# Swaps in a minibinder against a TetR family regulator

The target is a TetR family transcriptional regulator from an unclassified Novosphingobium.

Target sequence: MAAKRSNSDNAGTKKAILDATEKIMCDEGYAAVSSRRVAEVAGLKSQLVHYHFGTMDNLFLALFRRAEEDFLARQVKSLTSTTPLRSLWEQSLKQSDTRLTIEFIALSIHSEAIGNELARANERTRKIHTMVAAGALDRAGTAAEAPPPEVLAFLIAAVSRTLVTEEALGATDVHPAVYAFVDAMLSRLEGDIGKHAPSLD

Starting binder: SKKEEELKELEEKEEKLLKELEKARKKAEELFRKMMRRELKGKGGEEREKIIKKYERYIRVARRVAKQAKEIIQEYYKERMEEVRAQ

Predicted complex (target, then binder):
């Protein structure tokens, strides 16, 4: 009965399980994830979840690794745009990225492995944001009166996270003013480039 | 082996991402050069020199960011491969 699967069949099945797990985490929260629920969403037999990942902890770690790789790839695309700081700001406003991150933070209470990986990923993201901020300040020629690059990067990340979480709560009264403030700041740092960037097909 | 297959997959992912980084760097530099040509139209003397120096700075920053990003990517995959080997 149990026929051997090729490597490509196994990879496709693992992807389907991870896709289902991610959907459940983002839509319902990590506590709703079970081998039965994942199999149901993926259209697979529940024993395949255990066969491919063993434990629920291993499944969550595999999903984290995939999310980490995907996030890094999107950051690479943003890093060398003509307006990389604005690109990172816009990326940071994506609710699905923030929702999944919140779920992994909650999960880290129950998993030292996830907690350690989150800490390392946070450090990497801070380094990336700081180097982009340093580049924007260098290009703009305003370093004497600007905050240090690491502070600018921290503030942009903090503001974007707060906006996304408050939007989920419906607490958005001040958000237009915050968006206007950040947009004005980004325009001072990168605005000449953004306004004159040619359209490419 | 299972470890060897996983290590090979990580190496392929790293190579693909580094190629995308280089492609993005080249595209950013191309965009800056197009912007420079547009801004230089009808300009001469000191104004022309200021525009050229501005875009040379923009390109230099893009190269520096790409170099730093390469190092971050390589460190990430080095750490991932060390974790696999330690299992």
């Amino acid at each position: 009965m149990a026929a051997k699967r090729s490597n490509s069949d196994n990879a496709g099945t693992k992807k389907a399980i991870l896709d289902a797990t991610e959907k459940i985490m983002c839509d319902e929260g990590y506590a709703a994830v079970s081998s039965r629920r994942v199999a149901e969403v993926a259209g697979l037999k529940s024993q395949l979840v255990h066969y491919h990942f063993g434990t629920m902890d291993n499944l969550f770690l595999a999903l984290f690794r995939r999310a980490e790789e995907d996030f890094l790839a999107r950051q690479v695309k943003s890093l060398t745009s003509t307006t990389p700081l604005r690109s990172l700001w816009e990326q940071s406003l994506k609710q699905s990225d923030t929702r999944l991150t919140i779920e992994f933070i909650a999960l880290s209470i129950h998993s030292e492995a996830i907690g350690n990986e989150l800490a390392r990923a946070n450090e990497r993201t801070r380094k990336i944001h700081t180097m982009v901020a340093a580049g924007a300040l260098d290009r703009a020629g305003t370093a004497a009166e600007a905050p240090p690059p690491e502070v600018l990067a921290f503030l942009i990340a903090a503001v974007s996270r707060t906006l996304v979480t408050e939007e989920a709560l419906g607490a958005t009264d001040v958000h237009p003013a915050v968006y206007a403030f950040v947009d004005a700041m980004l325009s001072r740092l990168e605005g000449d480039i953004g306004k004159h960037a040619p359209s490419l097909d | 082996s299972k470890k060897e297959e996983e290590l090979k997959e990580l190496e392929e992912k790293e190579e693909k991402l580094l190629k995308e980084l280089e492609k993005a760097r080249k595209k950013a530099e191309e965009l800056f050069r197009k912007m420079m040509r547009r801004e230089l139209k009808g300009k001469g003397g000191e104004e022309r020199e200021k525009i050229i120096k501005k875009y040379e700075r923009y390109i230099r920053v893009a190269r520096r960011v790409a170099k730093q990003a390469k190092e971050i990517i390589q460190e990430y995959y080095k750490e991932r491969m060390e974790e696999v080997r330690a299992q």

Every structure here, and every gain, loss or tie in binding, is a computed estimate rather than a measurement.

## E20D

Does the binder attach better after E20D? No, it is predicted to attach about as before. Glu20, in the binder's first helix, has no steady contact with the target, and the shorter Asp only grazes the target's Val76. Trimming a side chain that does little at the interface seems to cost little. The starting design remains the incumbent, the best design so far, on which the next trial builds.

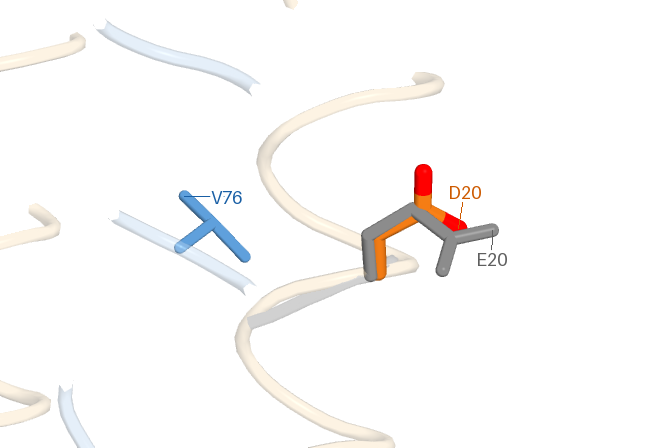
E20D near the target's Val76, with the old side chain gray, the new one orange and target residues blue. Here and below, any dashes link polar atoms that lie close in one sampled model; the text goes by what most predictions agree on, which may be fewer bonds.

## A62Q

Would A62Q strengthen the binder's grip? No, predicted binding stays roughly where it was. Ala62, in the second helix, makes no lasting contact, and the longer, polar Gln merely brushes the target's Leu79 and Thr80. The extra length apparently buys no useful packing, and the swap is dropped.

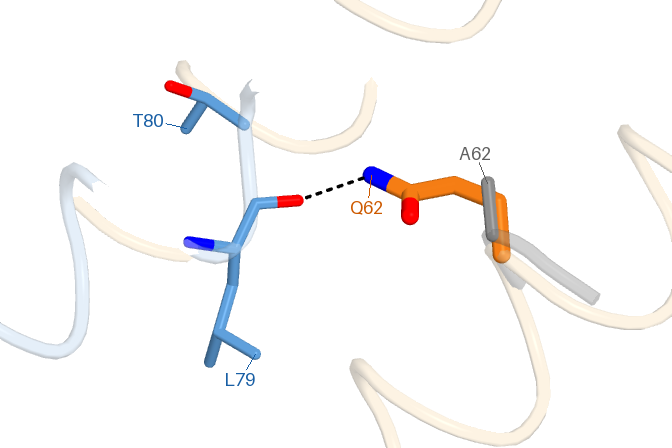
A62Q with the target's Leu79 and Thr80.

## R38N and Y76S

Is the variant with R38N and Y76S a stronger binder than the incumbent, or a weaker one? Neither; it is predicted to bind equivalently. Arg38 rests on the target's Pro198, a contact Asn gives up. The binder's Tyr76 hydrogen-bonds to the target's Glu68 and packs against Glu68, Glu69, Leu72 and Arg124, whereas little Ser offers only a hydrogen bond to Arg124. The contacts do not explain why so much packing can go at no apparent cost. Neither swap is kept.

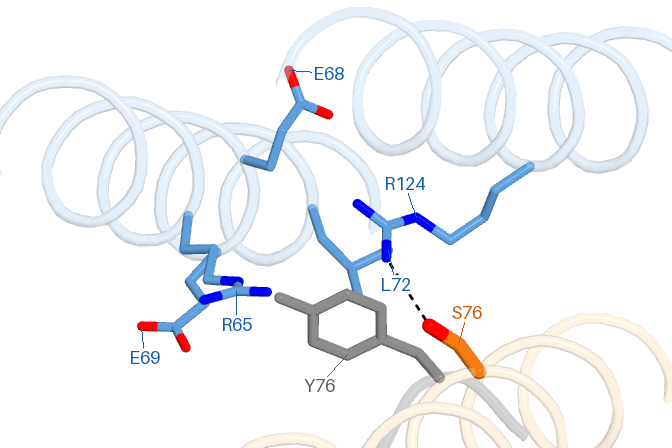
Y76S with the target's Glu68, Glu69, Leu72 and Arg124.

## I72M and E83K

Do I72M and E83K help the binder attach? No, the modelled attachment is much the same. The binder's Ile72 lies against the target's Arg124, Lys127, Ile128 and Met131, while flexible Met settles on Leu72 and Ile128. The binder's Glu83 forms salt bridges with the target's Arg65 and Arg120 but sits near the like-charged Glu117. Lys reverses this, pairing with Glu117 and facing the like charge of Arg65. On such a mixed surface, either charge probably meets both attraction and repulsion. The incumbent stands.

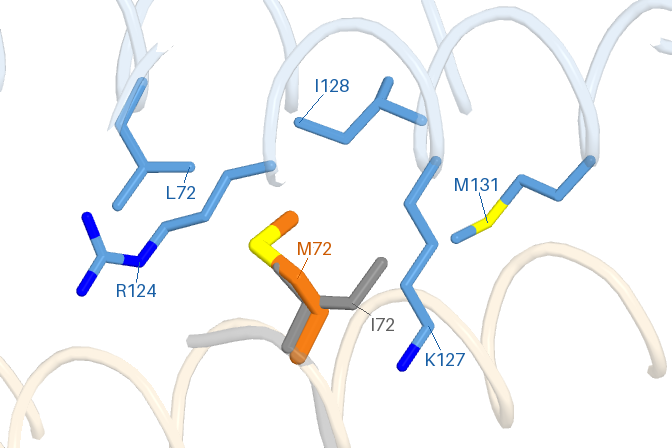
I72M with the target's Leu72, Arg124, Lys127, Ile128 and Met131.

## E5M and E20P

Would E5M with E20P tighten the grip? No, computed binding holds about level. The binder's position 5 only skims the target's Asn7, whether as Glu or Met. At position 20, Pro just reaches the target's Thr80, where Glu had no steady partner. Proline tends to disturb a helix, yet the pair shows no clear penalty. Both swaps are set aside.

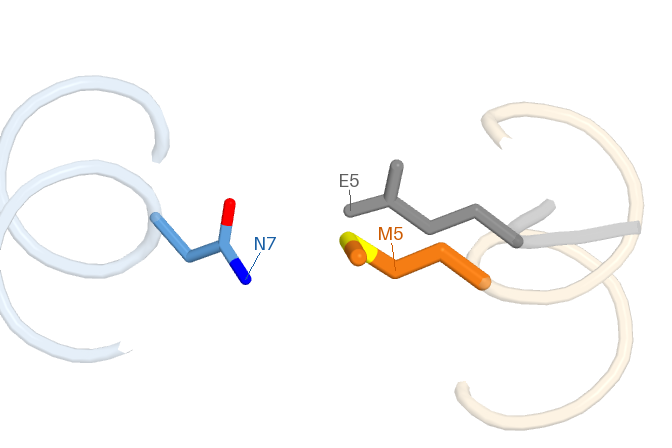
E5M beside the target's Asn7.

## L31W and R38V

Do L31W and R38V make a stronger binder or a weaker one? Neither, by prediction. The binder's Leu31 packs on the target's loop residues Thr82, Pro198 and Leu200. Trp keeps Thr82 and Pro198 but exchanges Leu200 for His196 and Ala197, and Val38 loses Arg38's contact with Pro198. The binder's nearby Lys34 and Met35 also shed contacts, so the large ring may be redistributing the packing more than adding to it. The incumbent is unchanged.

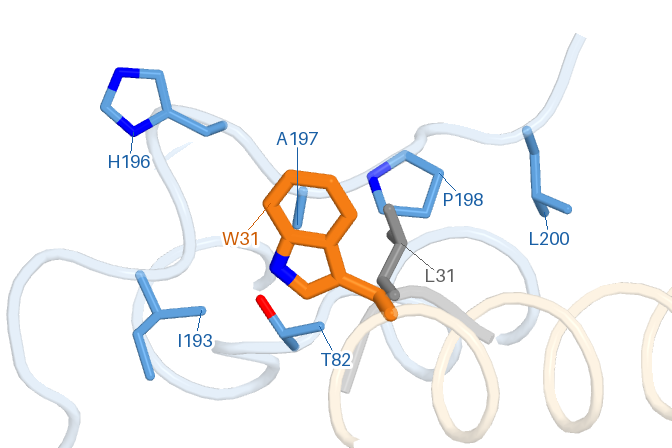
L31W with the target's Thr82, His196, Ala197, Pro198 and Leu200.

## R38M and R80M

After R38M and R80M, does the binder attach better? No, it is predicted to attach far less well. In the incumbent, Arg38 leans on the target's Pro198, and Arg80 forms a salt bridge with the target's Glu69 while lying against the like-charged Arg65. The variant cannot be placed on the target with confidence, so its new contacts are unknown. Since earlier variants tolerate losing Arg38, suspicion falls on R80M, but this trial cannot separate the swaps. Both are discarded.

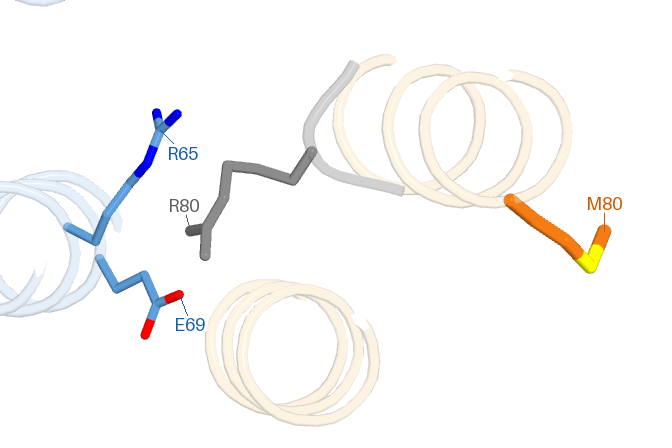
R80M near the target's Arg65 and Glu69, with the variant laid onto the earlier design's pose.

## A28L

Would A28L strengthen the binder's hold? Yes, it is predicted to strengthen binding. Ala28, in the first helix, packs on the target's Thr80, and Leu extends that contact to Thr82, where a target helix gives way to a loop. The larger nonpolar side chain plausibly fills space that Ala leaves empty. The gain comes even though the binder's Lys34 loses touch with the target's Leu200, and Ile72 with the target's Lys127. This variant becomes the incumbent.

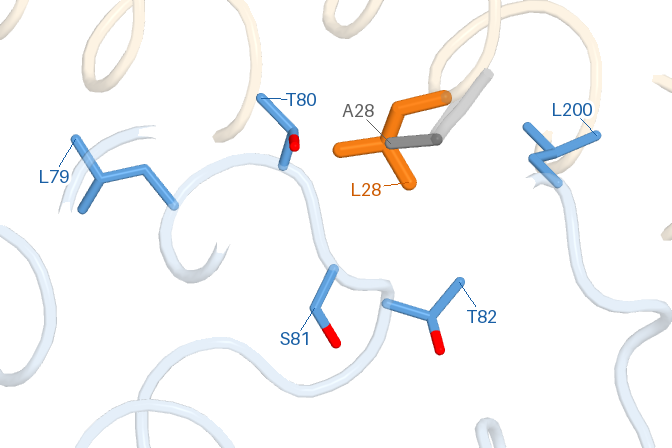
A28L with the target's Leu79, Thr80, Ser81, Thr82 and Leu200.

## Y76M

Is the Y76M variant stronger or weaker than the incumbent? Neither; its expected binding is equivalent. Met keeps the tyrosine's packing on the target's Leu72 and Arg124, but loses Glu68 and Glu69, including the hydrogen bond. The binder's neighbouring Tyr77 picks up Glu69, which may compensate. As with Ser earlier, the aromatic ring looks dispensable, though the incumbent keeps it.

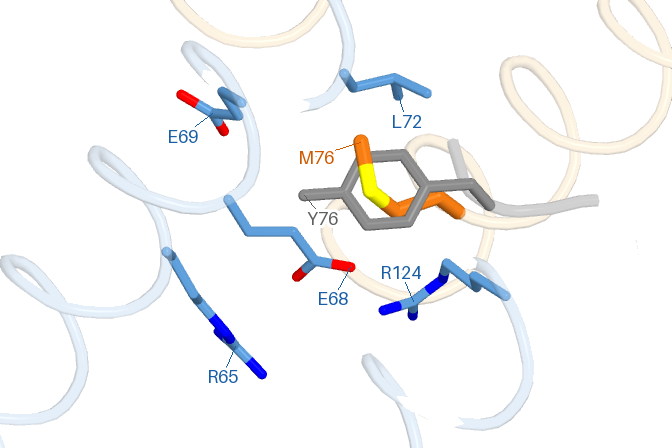
Y76M with the target's Glu68, Glu69, Leu72 and Arg124.

## K27I

Does K27I improve attachment? No, the prediction is about as before. The binder's Lys27 now barely reaches the target's Leu200. Ile packs against it, and the binder's Lys34 regains it too. Although Ile is a natural partner for Leu, this residue lies on the target's tail and may be too mobile to offer much. The swap is not retained.

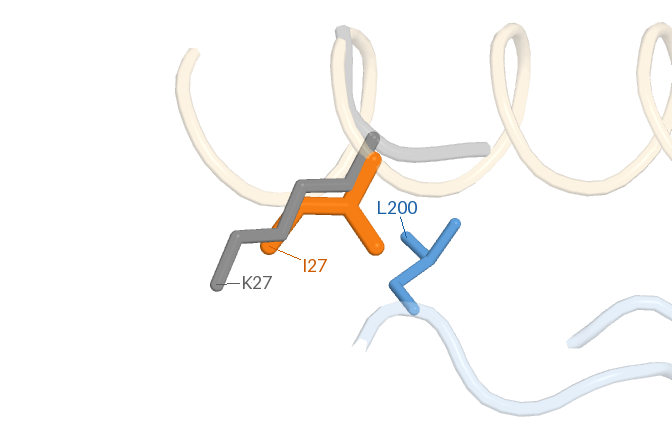
K27I beside the target's Leu200.

## L10H

Would L10H give a firmer grip? No, modelled binding hardly moves. Both Leu and the more polar His make only glancing contact with the target's Glu69, which suggests that the binder's position 10 is peripheral. Elsewhere, the binder's Arg80 loses its salt bridge to Glu69 with no evident net cost, so that bridge alone is unlikely to explain the result of R38M with R80M. Leu10 stays.

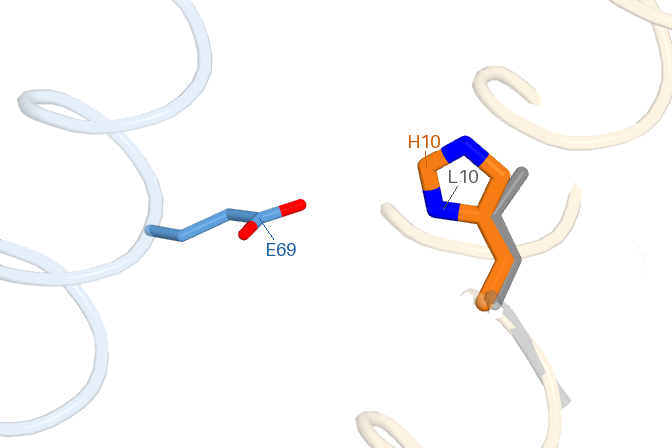
L10H beside the target's Glu69.

## L31K and R38E

Which way do L31K and R38E move the binder, stronger or weaker? Neither way, as computed. Lys31 keeps Leu's packing on the target's Thr82 and Leu200, presumably through its hydrocarbon stem, but lets go of Pro198. Arg38 by now only brushes the target's His196 and Pro198, and Glu has no steady partner. This edge of the interface seems tolerant of charge. The incumbent carries on without either swap.

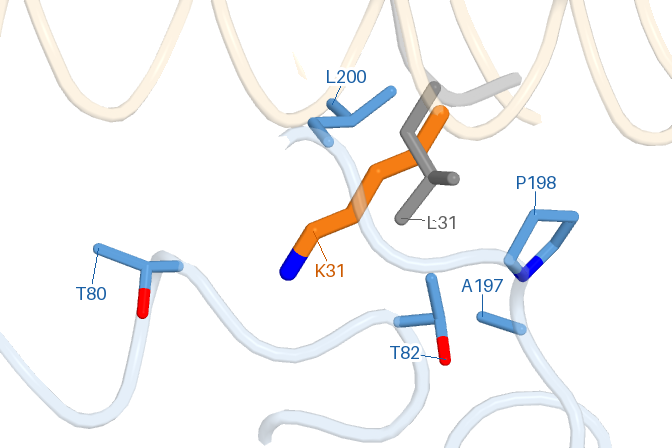
L31K with the target's Thr82, Pro198 and Leu200.

## V61L and E83L

Does the binder attach better with V61L and E83L? No, predicted attachment is essentially unchanged. The binder's Val61 sits on the target's Gly135, Asp138 and Arg139, and Leu loses Gly135. At the binder's position 83, Leu removes both the salt bridge to the target's Arg65 and the unfavorable closeness to Glu117, only grazing each. Those effects may offset one another. Neither swap goes forward.

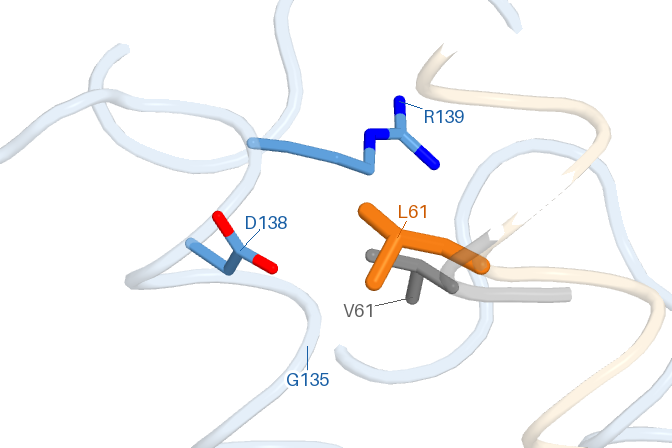
V61L with the target's Gly135, Asp138 and Arg139.

## V65W and A69L

Would V65W and A69L strengthen the grip? Yes, together they are predicted to strengthen binding. The binder's Val65 packs only on the target's Leu79. Trp keeps that contact, spreads across Pro84, Met131, Val132, Gly135 and Arg139, and hydrogen-bonds to the backbone of Met131. One helical turn along, Ala69 scarcely touches the target's Leu79 and Met131, whereas Leu packs against Gln75, Val76, Ile128 and Met131.

The two larger side chains appear to fill a mostly nonpolar groove between target helices, with the ring NH of Trp finding a polar partner. Neither swap is tested alone, so the credit belongs to the pair. Both join Leu28 in the new incumbent.

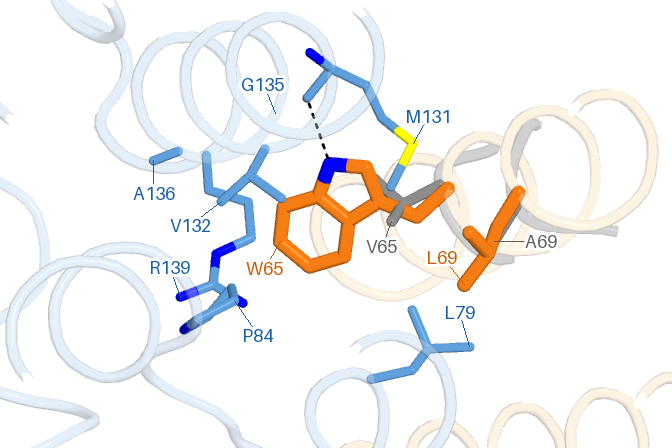
V65W and A69L with the target's Leu79, Pro84, Met131, Val132, Gly135 and Arg139.

## Y76D and R80W

Is the variant carrying Y76D and R80W the stronger binder or the weaker? It is predicted to be the weaker. Asp76 forms salt bridges with the target's Arg120 and Arg124, but gives up the tyrosine's packing on Glu68 and Glu69. Where Arg80 lies against the target's Arg65, Trp covers Arg65, Glu68, Glu69 and Leu72. Meanwhile, the binder's Glu79 loses its bridge to Arg124, and Glu83 its bridge to Arg65.

Asp may compete with the binder's existing acids, or Trp may shield charged groups from water. This is another setback involving loss of Arg80, but again a second swap clouds the cause. The incumbent holds.

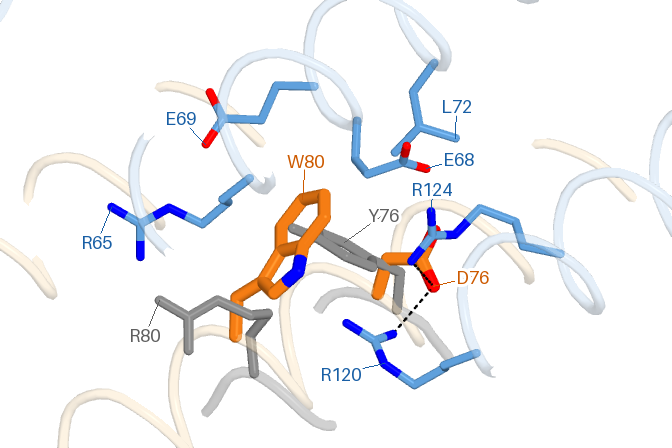
Y76D and R80W with the target's Arg65, Glu68, Glu69, Leu72, Arg120 and Arg124.

## L28M

Does L28M make the binder attach better? No, it is expected to attach about as well. In this incumbent, Leu28 packs on the target's Thr82. Met also reaches Thr80 and Ser81, while the binder's Leu31 loses Thr82. Either sizeable nonpolar side chain seems to fill the space adequately, and Leu is retained.

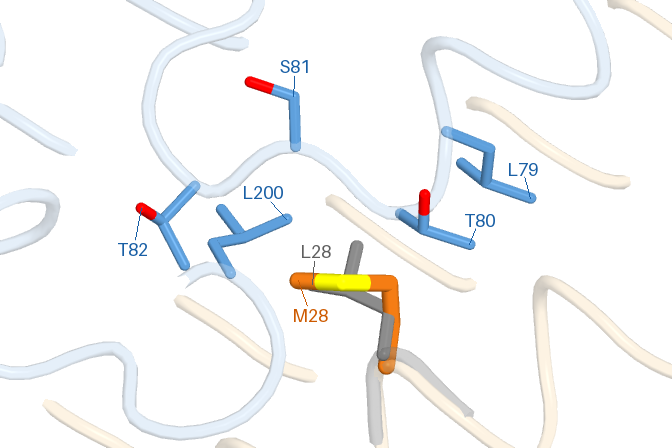
L28M with the target's Thr80, Ser81 and Thr82.

## L31V and A66G

Would L31V and A66G reinforce the hold? No, predicted binding stays close to the incumbent's. The shorter Val31 only skims the target's Thr82 and Pro198 and loses Leu200, all of which Leu packs against. The binder's position 66 grazes the target's Leu79 as either Ala or Gly. The binder's Phe32 gains contact with the target's Ile193, perhaps making up some of the loss. Neither swap is adopted.

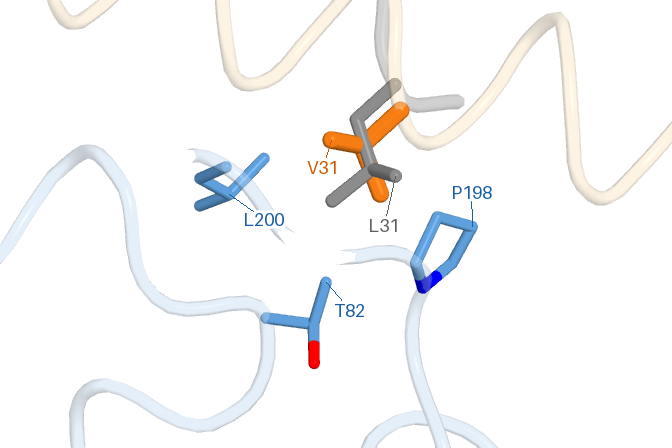
L31V with the target's Thr82, Pro198 and Leu200.

## What the predictions favor

Which design comes out best overall? It is the one carrying A28L, V65W and A69L, which is predicted to bind far better than the starting design and has a confidently modelled interface.

Final binder: SKKEEELKELEEKEEKLLKELEKARKKLEELFRKMMRRELKGKGGEEREKIIKKYERYIRVARRWAKQLKEIIQEYYKERMEEVRAQ

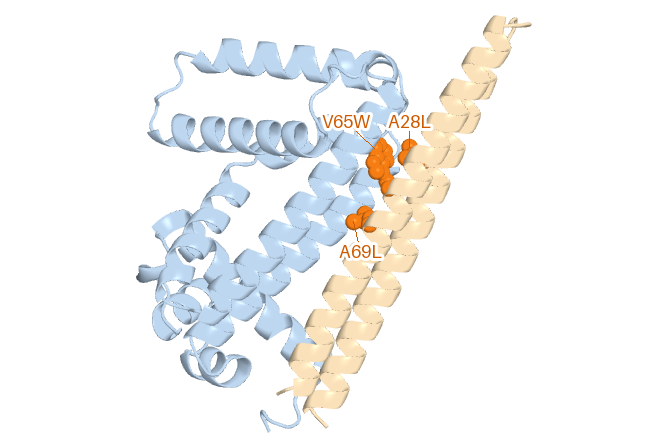
The final complex, with the target pale blue, the binder pale orange and the side chains that differ from the start as orange spheres.

What does this target want from a binder? The predictions favor larger nonpolar side chains where small ones leave room. That means Leu or Met at binder position 28, against the target's Thr80 to Thr82, and Trp65 together with Leu69 in the groove lined by the target's Val76, Leu79, Ile128, Met131 and Val132. The binder's Leu17, Leu21, Val61 and Ile72 extend this packing.

Around it, the model pairs the binder's Lys13 with the target's Glu69, Arg64 with Asp138, Glu75 with Lys127, and Glu79 with Arg124, although none of these bridges is tested alone. Binder positions 10, 20, 27, 31, 38 and 62 look tolerant, and extra contact with the target's tail brings no predicted gain.

What is best avoided? The predictions caution against replacing the binder's Arg80 with a nonpolar residue where it faces the target's charged Arg65 and Glu69. Both variants that do so have weaker predicted binding, though each carries another swap, so keeping Arg80 is a precaution rather than an established requirement.